How does a binder settle onto a surface that is both oily and charged? This site on a plasmid stabilization protein from Pseudomonadota spans helices and strands, mixing hydrophobic side chains with lysines, arginines and glutamates. Our binder, a 116-residue nanobody, has to accommodate them all. Every structure and binding outcome here is a prediction from a modeled interface, not a measurement.

Target sequence: MKVVFLRSAEADLKDLRRYIIKNFGNDTWTVSYEKIKQSVAMIEAHPQAGRVPEELENLNAAQYRQVISGRNRLIYEVRMDIAYIHVVCDTRRDLKSLLMRRMVGAD

Starting nanobody: EVQLQASGGGLVQAGGSLRLSCAASRSIFGTYNMGWYRQAPGKQRELVASIYALDLTYYPDSVKGRFAISRDNAENTVYLQMNSLKPEDTAVYYCNTQRSPNEDFWGQGTQVTVSS

Numbering is sequential along each chain, with no antibody scheme, and residues belong to the binder unless identified as the target's. Each mutant is made from the running best, initially the starting nanobody.

## Mutant 1: Asn33Ile

Does Asn33Ile improve binding over the running best?

Result: No, predicted binding declines sharply. Asn33, in the CDR1 loop, rests against target Val4 and Phe5 and hydrogen bonds to the latter's backbone. Isoleucine's side chain cannot make that bond, which may explain why the mutant has no reliable pose.

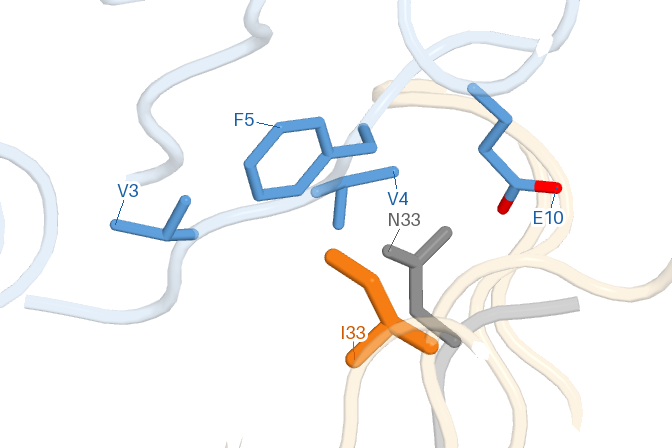
Asn33Ile overlaid on the earlier pose near target Val4 and Phe5, with the old side chain gray, the new one orange and target residues blue. Dashes in these pictures mark polar contacts in a single prediction; the discussion ignores those that don't recur across predictions.

## Mutant 2: Leu54Phe

Would Leu54Phe compromise the binder's hold?

Result: Yes, the predicted hold is far weaker. Leu54 in CDR2 nestles among target Leu13, Lys14, Arg17 and Trp29, while its backbone hydrogen bonds to target Tyr33. A broad, rigid ring may fit this spot poorly, though the mutant's placement is uncertain.

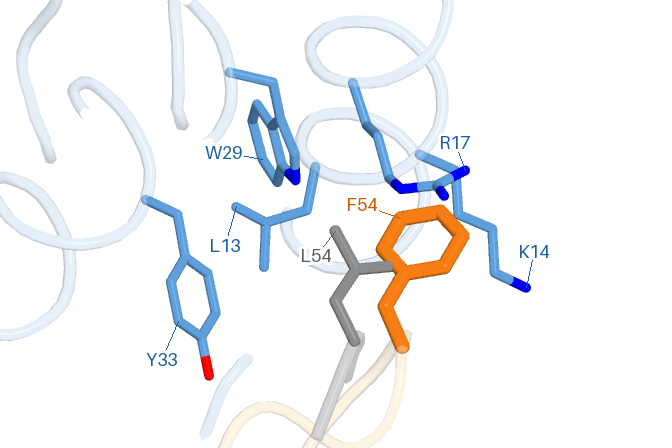
Leu54Phe among target Leu13, Lys14, Arg17, Trp29 and Tyr33.

## Mutant 3: Asp55Leu

Following Asp55Leu, how does the binder compare with the running best?

Result: It is predicted to bind much worse. Asp55 in CDR2 makes a backbone hydrogen bond to target Tyr33. Leucine could offer the same bond, yet no dependable pose emerges, so the contacts leave this loss unexplained.

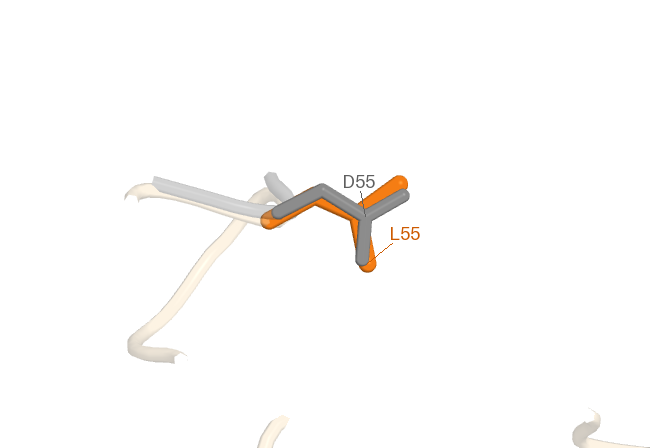
Asp55Leu, with no target residue near enough to draw.

## Mutant 4: Tyr52Ser

Is binding improved in the Tyr52Ser version?

Result: No, computed binding falls steeply. Tyr52 in CDR2 lies against target Val3, Phe5 and Val40 and hydrogen bonds to target Glu44. The mutant cannot be placed with confidence, plausibly because serine is too small to cover that hydrophobic patch.

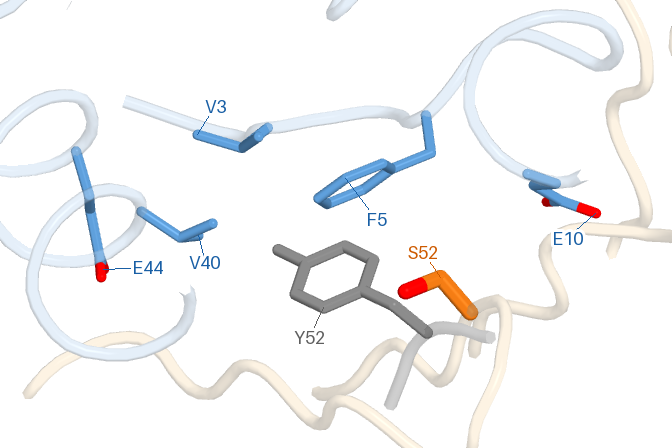
Tyr52Ser beside target Val3, Phe5, Val40 and Glu44.

## Mutant 5: Leu56Ala

Is Leu56Ala likely to loosen the binder's grip?

Result: Yes, the modeled grip loosens greatly. Leu56 in CDR2 leans on target Tyr33 and Lys37, whose ring and long carbon chain offer nonpolar surface. Alanine probably falls short of them, and no clear binding arrangement appears.

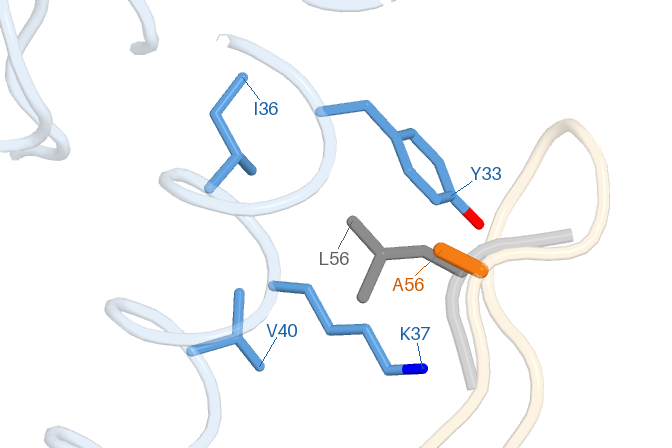
Leu56Ala overlaid on the earlier pose near target Tyr33, Ile36, Lys37 and Val40.

## Mutant 6: Asn33Leu

How does Asn33Leu measure up to the running best?

Result: Its predicted binding is far worse. Leucine resembles asparagine in shape but lacks the amide that bonds to the backbone of target Phe5. As with isoleucine, the pose is uncertain, suggesting that this position needs polarity as well as fit.

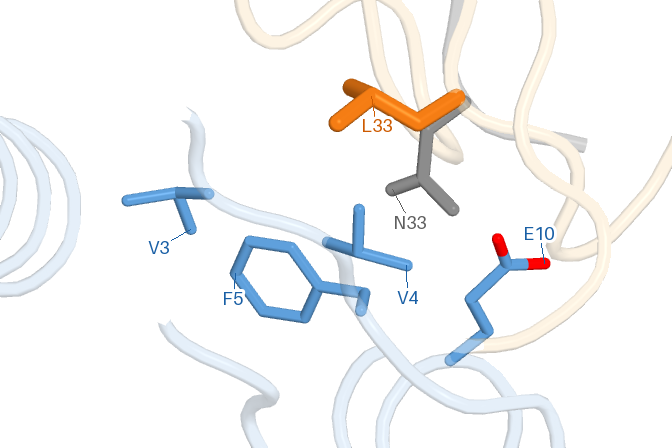
Asn33Leu overlaid on the earlier pose near target Val3, Val4, Phe5 and Glu10.

## Mutant 7: Tyr52His and Leu56Ile

Do Tyr52His and Leu56Ile together improve binding?

Result: Yes, predicted binding improves, and this mutant becomes the running best. His52 keeps a ring against target Val3 and Phe5 but gives up tyrosine's contacts with target Val40 and Glu44. Ile56 retains target Tyr33 and Lys37 and also reaches target Leu13 and Val40.

Isoleucine branches closer to the backbone than leucine, which may suit this hydrophobic surface on the helices. Because the mutations arrive together, neither can take the credit alone.

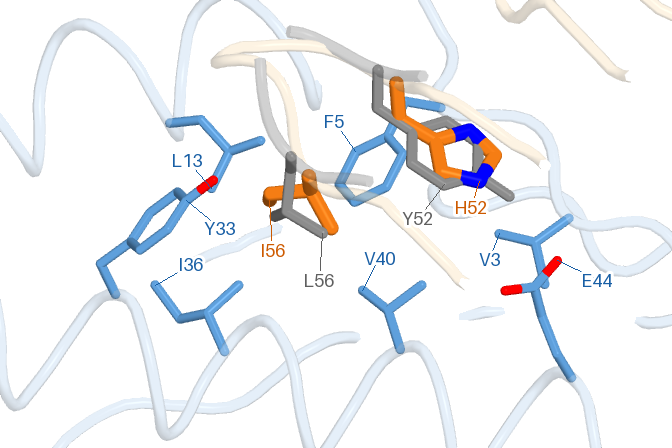
Tyr52His and Leu56Ile with target Val3, Phe5, Leu13, Tyr33, Val40 and Glu44.

## Mutant 8: Asn33Leu in the new background

With His52 and Ile56 in place, would Asn33Leu compromise the hold?

Result: Yes, a large loss is again predicted. Asparagine's contacts with target Val4 and Phe5 give way to an unresolved pose. The revised CDR2 apparently cannot make up for losing the hydrogen bond to the target's backbone.

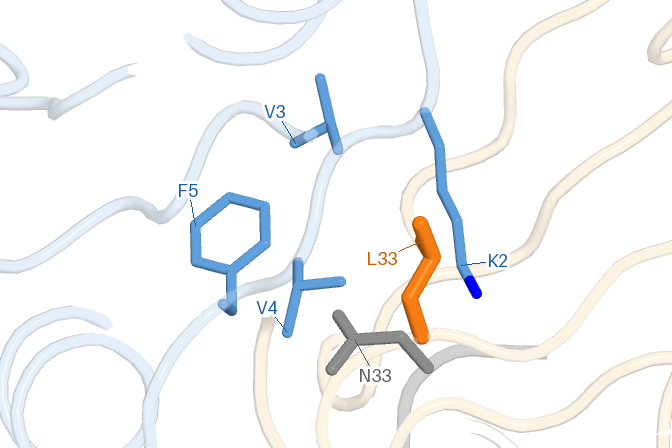
Asn33Leu overlaid on the earlier pose near target Lys2, Val3, Val4 and Phe5.

## Mutant 9: Tyr58Asp

After Tyr58Asp, how does binding compare with the running best?

Result: It is computed to be much weaker. Tyr58 in CDR2 covers target Ala41 and Glu44. Aspartate removes the ring and would bring a negative charge near that glutamate. Either change could explain why no convincing pose is found.

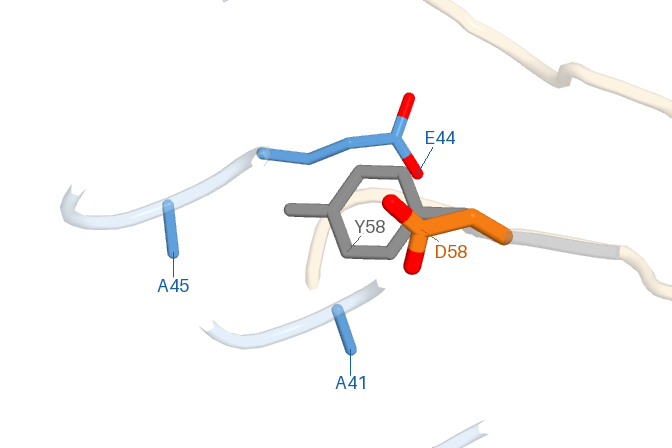
Tyr58Asp overlaid on the earlier pose near target Ala41, Glu44 and Ala45.

## Mutant 10: Leu54Phe in the new background

Does Leu54Phe improve binding alongside His52 and Ile56?

Result: No, predicted binding drops sharply. This time there is a pose to inspect. Like leucine, Phe54 touches target Leu13 and Arg17 and makes the backbone bond to target Tyr33, but it trades target Trp29 for target Lys14. The ring may be unable to seat against the tryptophan as leucine does.

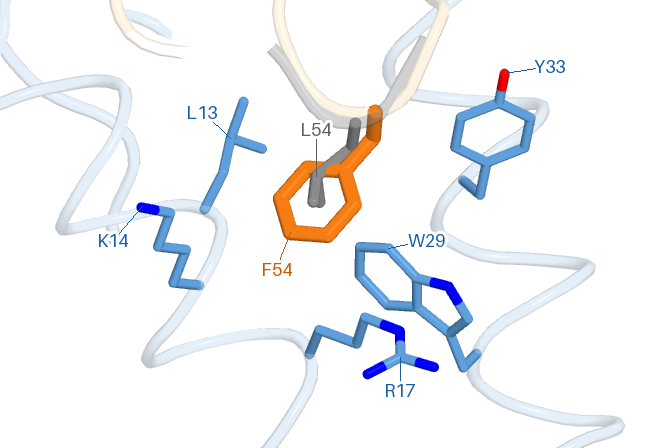
Leu54Phe beside target Leu13, Lys14, Arg17, Trp29 and Tyr33.

## Mutant 11: Arg99Ala

Would Arg99Ala weaken the binder's hold?

Result: Unlikely; the hold is predicted to tighten, and Ala99 joins His52 and Ile56 in the running best. Arg99 in CDR3 puts a positive charge close to target Arg7, whereas alanine only grazes the target from Val4 through Arg7.

Elsewhere, Glu103 gains a salt bridge to target Arg7, and Tyr32 settles against target Glu10. The benefit probably comes from relieving repulsion and letting these other residues engage.

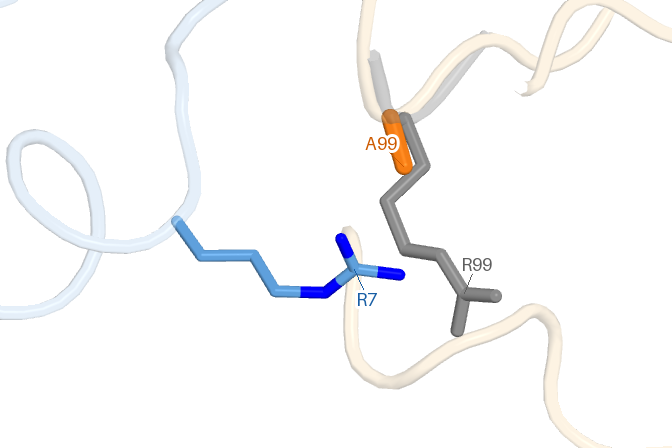
Arg99Ala next to target Arg7.

## Mutant 12: His52Trp and Pro101Gly

Where do His52Trp and Pro101Gly leave the binder relative to the running best?

Result: Far behind in predicted binding. His52 sits against target Val3 and Phe5, and Pro101 in CDR3 against target Tyr84; the mutant has no trustworthy pose. Tryptophan may be too bulky, or glycine may slacken the loop, but their effects cannot be separated.

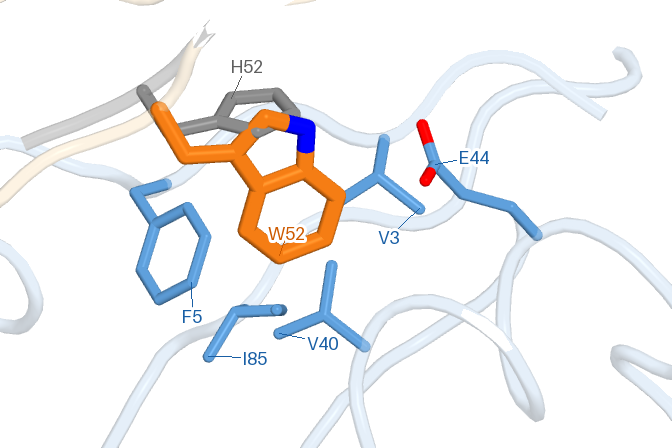
His52Trp overlaid on the earlier pose near target Val3, Phe5, Val40 and Glu44.

## Mutant 13: Leu54Gln

Does the Leu54Gln version bind better than the running best?

Result: No, modeled binding is much poorer. The nanobody adopts a different pose, in which Gln54 makes no lasting contact. A polar amide seems a poor substitute for leucine's hydrocarbon against target Leu13, Arg17 and Trp29.

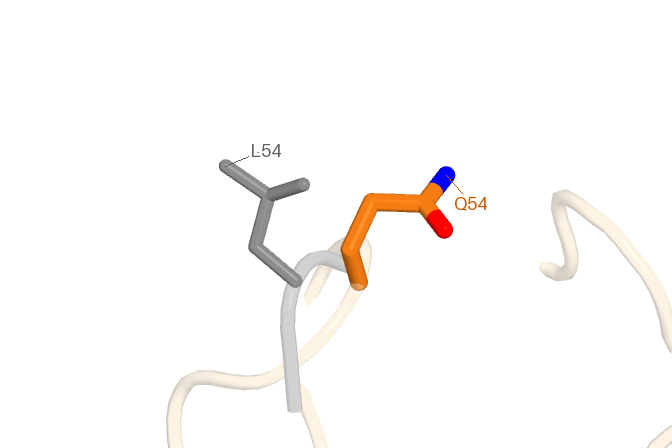
Leu54Gln with the old binder overlaid on the new pose and no target residue near enough to draw.

## Mutant 14: Ile56Glu and Ala99Ile

Are Ile56Glu and Ala99Ile likely to undermine the hold?

Result: Yes, the predicted loss is large. Glutamate would put a charge where Ile56 meets target Leu13, Tyr33, Lys37 and Val40, a largely nonpolar setting. Ile99 adds bulk where alanine skims the target near its Arg7. Burying the charge is a plausible cost, but with paired mutations and an uncertain pose, the cause stays open.

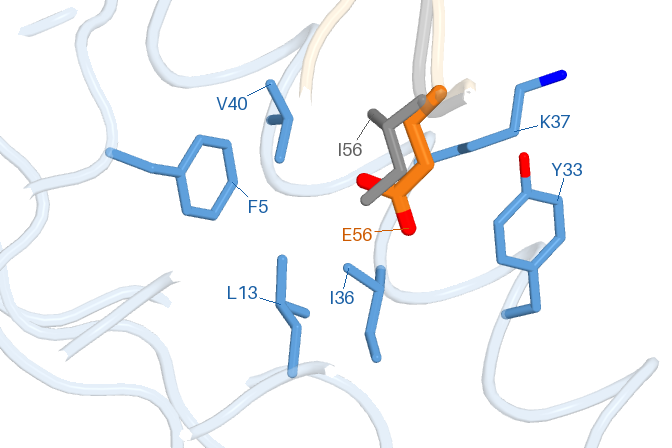
Ile56Glu overlaid on the earlier pose near target Leu13, Tyr33, Lys37 and Val40.

## Mutant 15: Thr31His and Ala99Trp

Following Thr31His and Ala99Trp, how does the binder compare?

Result: It is expected to bind far worse than the running best. In CDR1, Thr31 hydrogen bonds to target Glu10, while His31 bonds to target Arg7 instead. Trp99, for all its size, only brushes target Val4 and Leu6. The salt bridge from Glu103 to target Arg7 disappears, a probable cost that either mutation could cause.

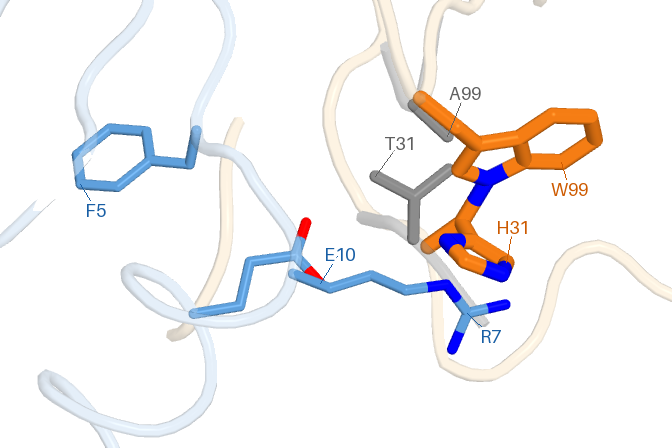
Thr31His and Ala99Trp with target Phe5, Arg7 and Glu10.

## Mutant 16: Ala53Lys

Does Ala53Lys strengthen binding?

Result: No, predicted binding declines steeply. Ala53 in CDR2 touches target Glu10, so a positive charge might look attractive. Yet the mutant finds no reliable pose, suggesting too little room for a long side chain.

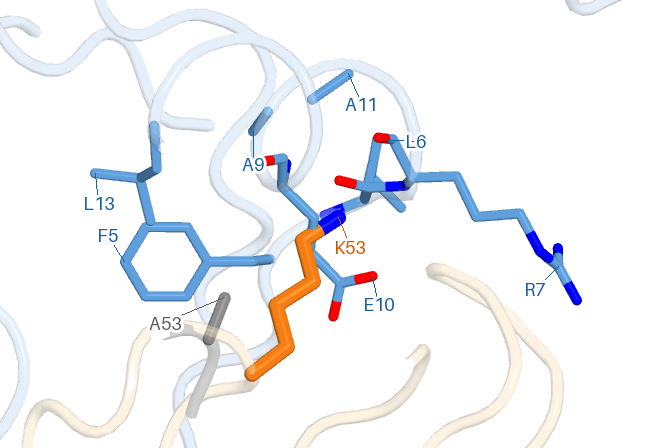
Ala53Lys overlaid on the earlier pose near target Phe5, Ala9, Glu10 and Leu13.

## Mutant 17: Ala53Trp and Ile56Glu

Would Ala53Trp with Ile56Glu compromise the grip?

Result: Yes, the computed grip is far weaker. Tryptophan may crowd alanine's spot beside target Glu10, while glutamate again replaces the hydrophobic side chain facing target Leu13 and Val40. The pose is unresolved, and either mutation or both could be responsible.

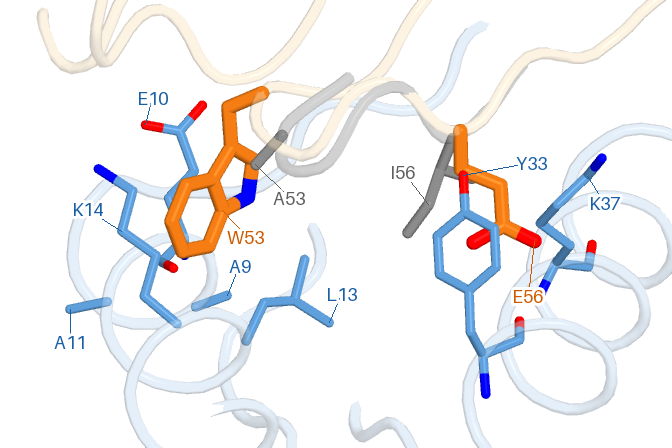
Ala53Trp and Ile56Glu overlaid on the earlier pose near target Glu10, Leu13, Tyr33 and Lys37.

## Mutant 18: Ser50Gly

How does Ser50Gly fare against the running best?

Result: It is predicted to bind much worse. Ser50 in CDR2 hydrogen bonds to target Glu44. Glycine removes the hydroxyl and adds backbone flexibility, either of which might account for the lack of a well-defined pose.

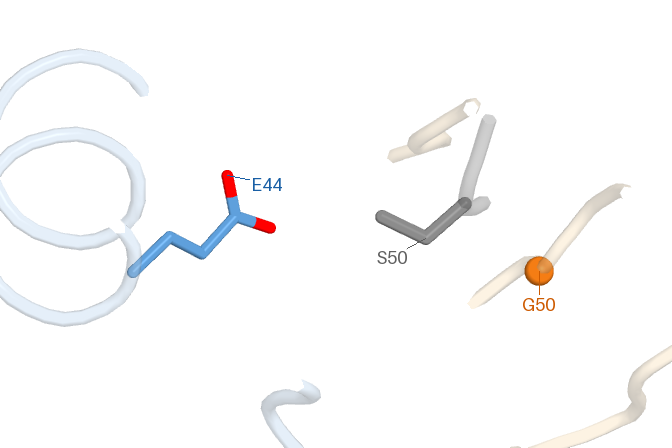
Ser50Gly beside target Glu44.

## Mutant 19: Phe29Ser and Ala99Val

Is binding improved by Phe29Ser together with Ala99Val?

Result: No, predicted binding falls a long way. Phe29 in CDR1 lightly touches target Arg7, while Ser29 has no consistent contact. Val99 engages that arginine more than alanine does, resting against it and forming a hydrogen bond between their backbones.

Elsewhere, Tyr37 gains a hydrogen bond to target Lys2, Leu47 meets the same lysine, and Leu54 settles against target Tyr33. However, Tyr32 no longer rests on target Glu10, and the bonds from Ser50 to target Glu44 and from Asp55 to target Tyr33 vanish. These losses appear to outweigh the gains, though neither mutation can be singled out.

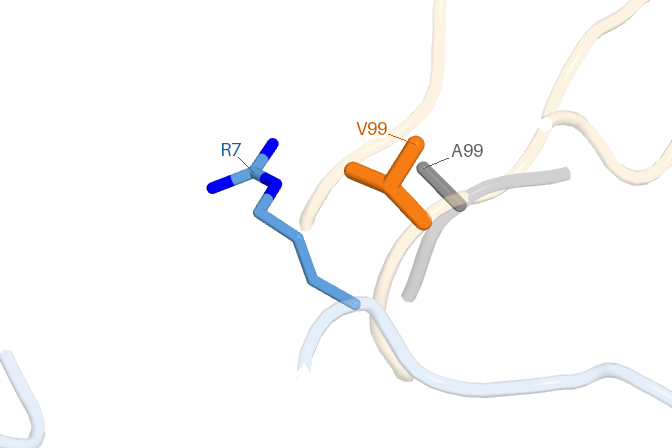
Ala99Val next to target Arg7.

## The overall best

Mutant 11, carrying Tyr52His, Leu56Ile and Arg99Ala, is the best design. It is predicted to bind far better than the starting nanobody, and its interface is modeled with confidence.

Final sequence: EVQLQASGGGLVQAGGSLRLSCAASRSIFGTYNMGWYRQAPGKQRELVASIHALDITYYPDSVKGRFAISRDNAENTVYLQMNSLKPEDTAVYYCNTQASPNEDFWGQGTQVTVSS

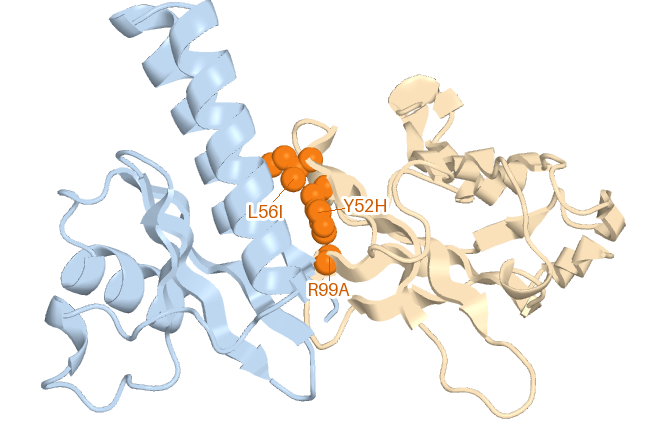
The whole final complex, with the target pale blue, the binder pale orange and the side chains changed by Tyr52His, Leu56Ile and Arg99Ala as orange spheres.

## What this target wants

The predictions favor a CDR2 that covers the hydrophobic surface with closely fitting side chains. That means leucine at 54 against target Leu13 and Trp29, a branched hydrocarbon at 56 against target Tyr33 and Val40, and a modest ring at 52 over target Val3 and Phe5. His52 with Ile56 is the best pairing tried. Position 53 is best kept small, Tyr58 supplies a ring over target Ala41 and Glu44, and Asp55 is worth retaining even though its visible bond comes from the backbone.

For the polar groups, the predictions favor Asn33 bonding to the backbone of target Phe5 and Ser50 bonding to target Glu44. Alanine at 99 appears to let Glu103 pair with target Arg7. The final model also has Thr31 and Tyr32 engaging target Glu10, Pro101 against target Tyr84, and Asn96, Gln98 and Asp104 around target Lys2, though none of these is tested alone.

The predictions argue against hydrocarbon side chains at 33, bulk at 53, an aromatic ring or polar amide at 54, and aspartate at 58. They also discourage trimming 50, 52 or 56 to very small residues, or placing a positive charge at 99. Glutamate at 56 and larger hydrophobic residues at 99 look unpromising too, although that evidence comes only from double mutants.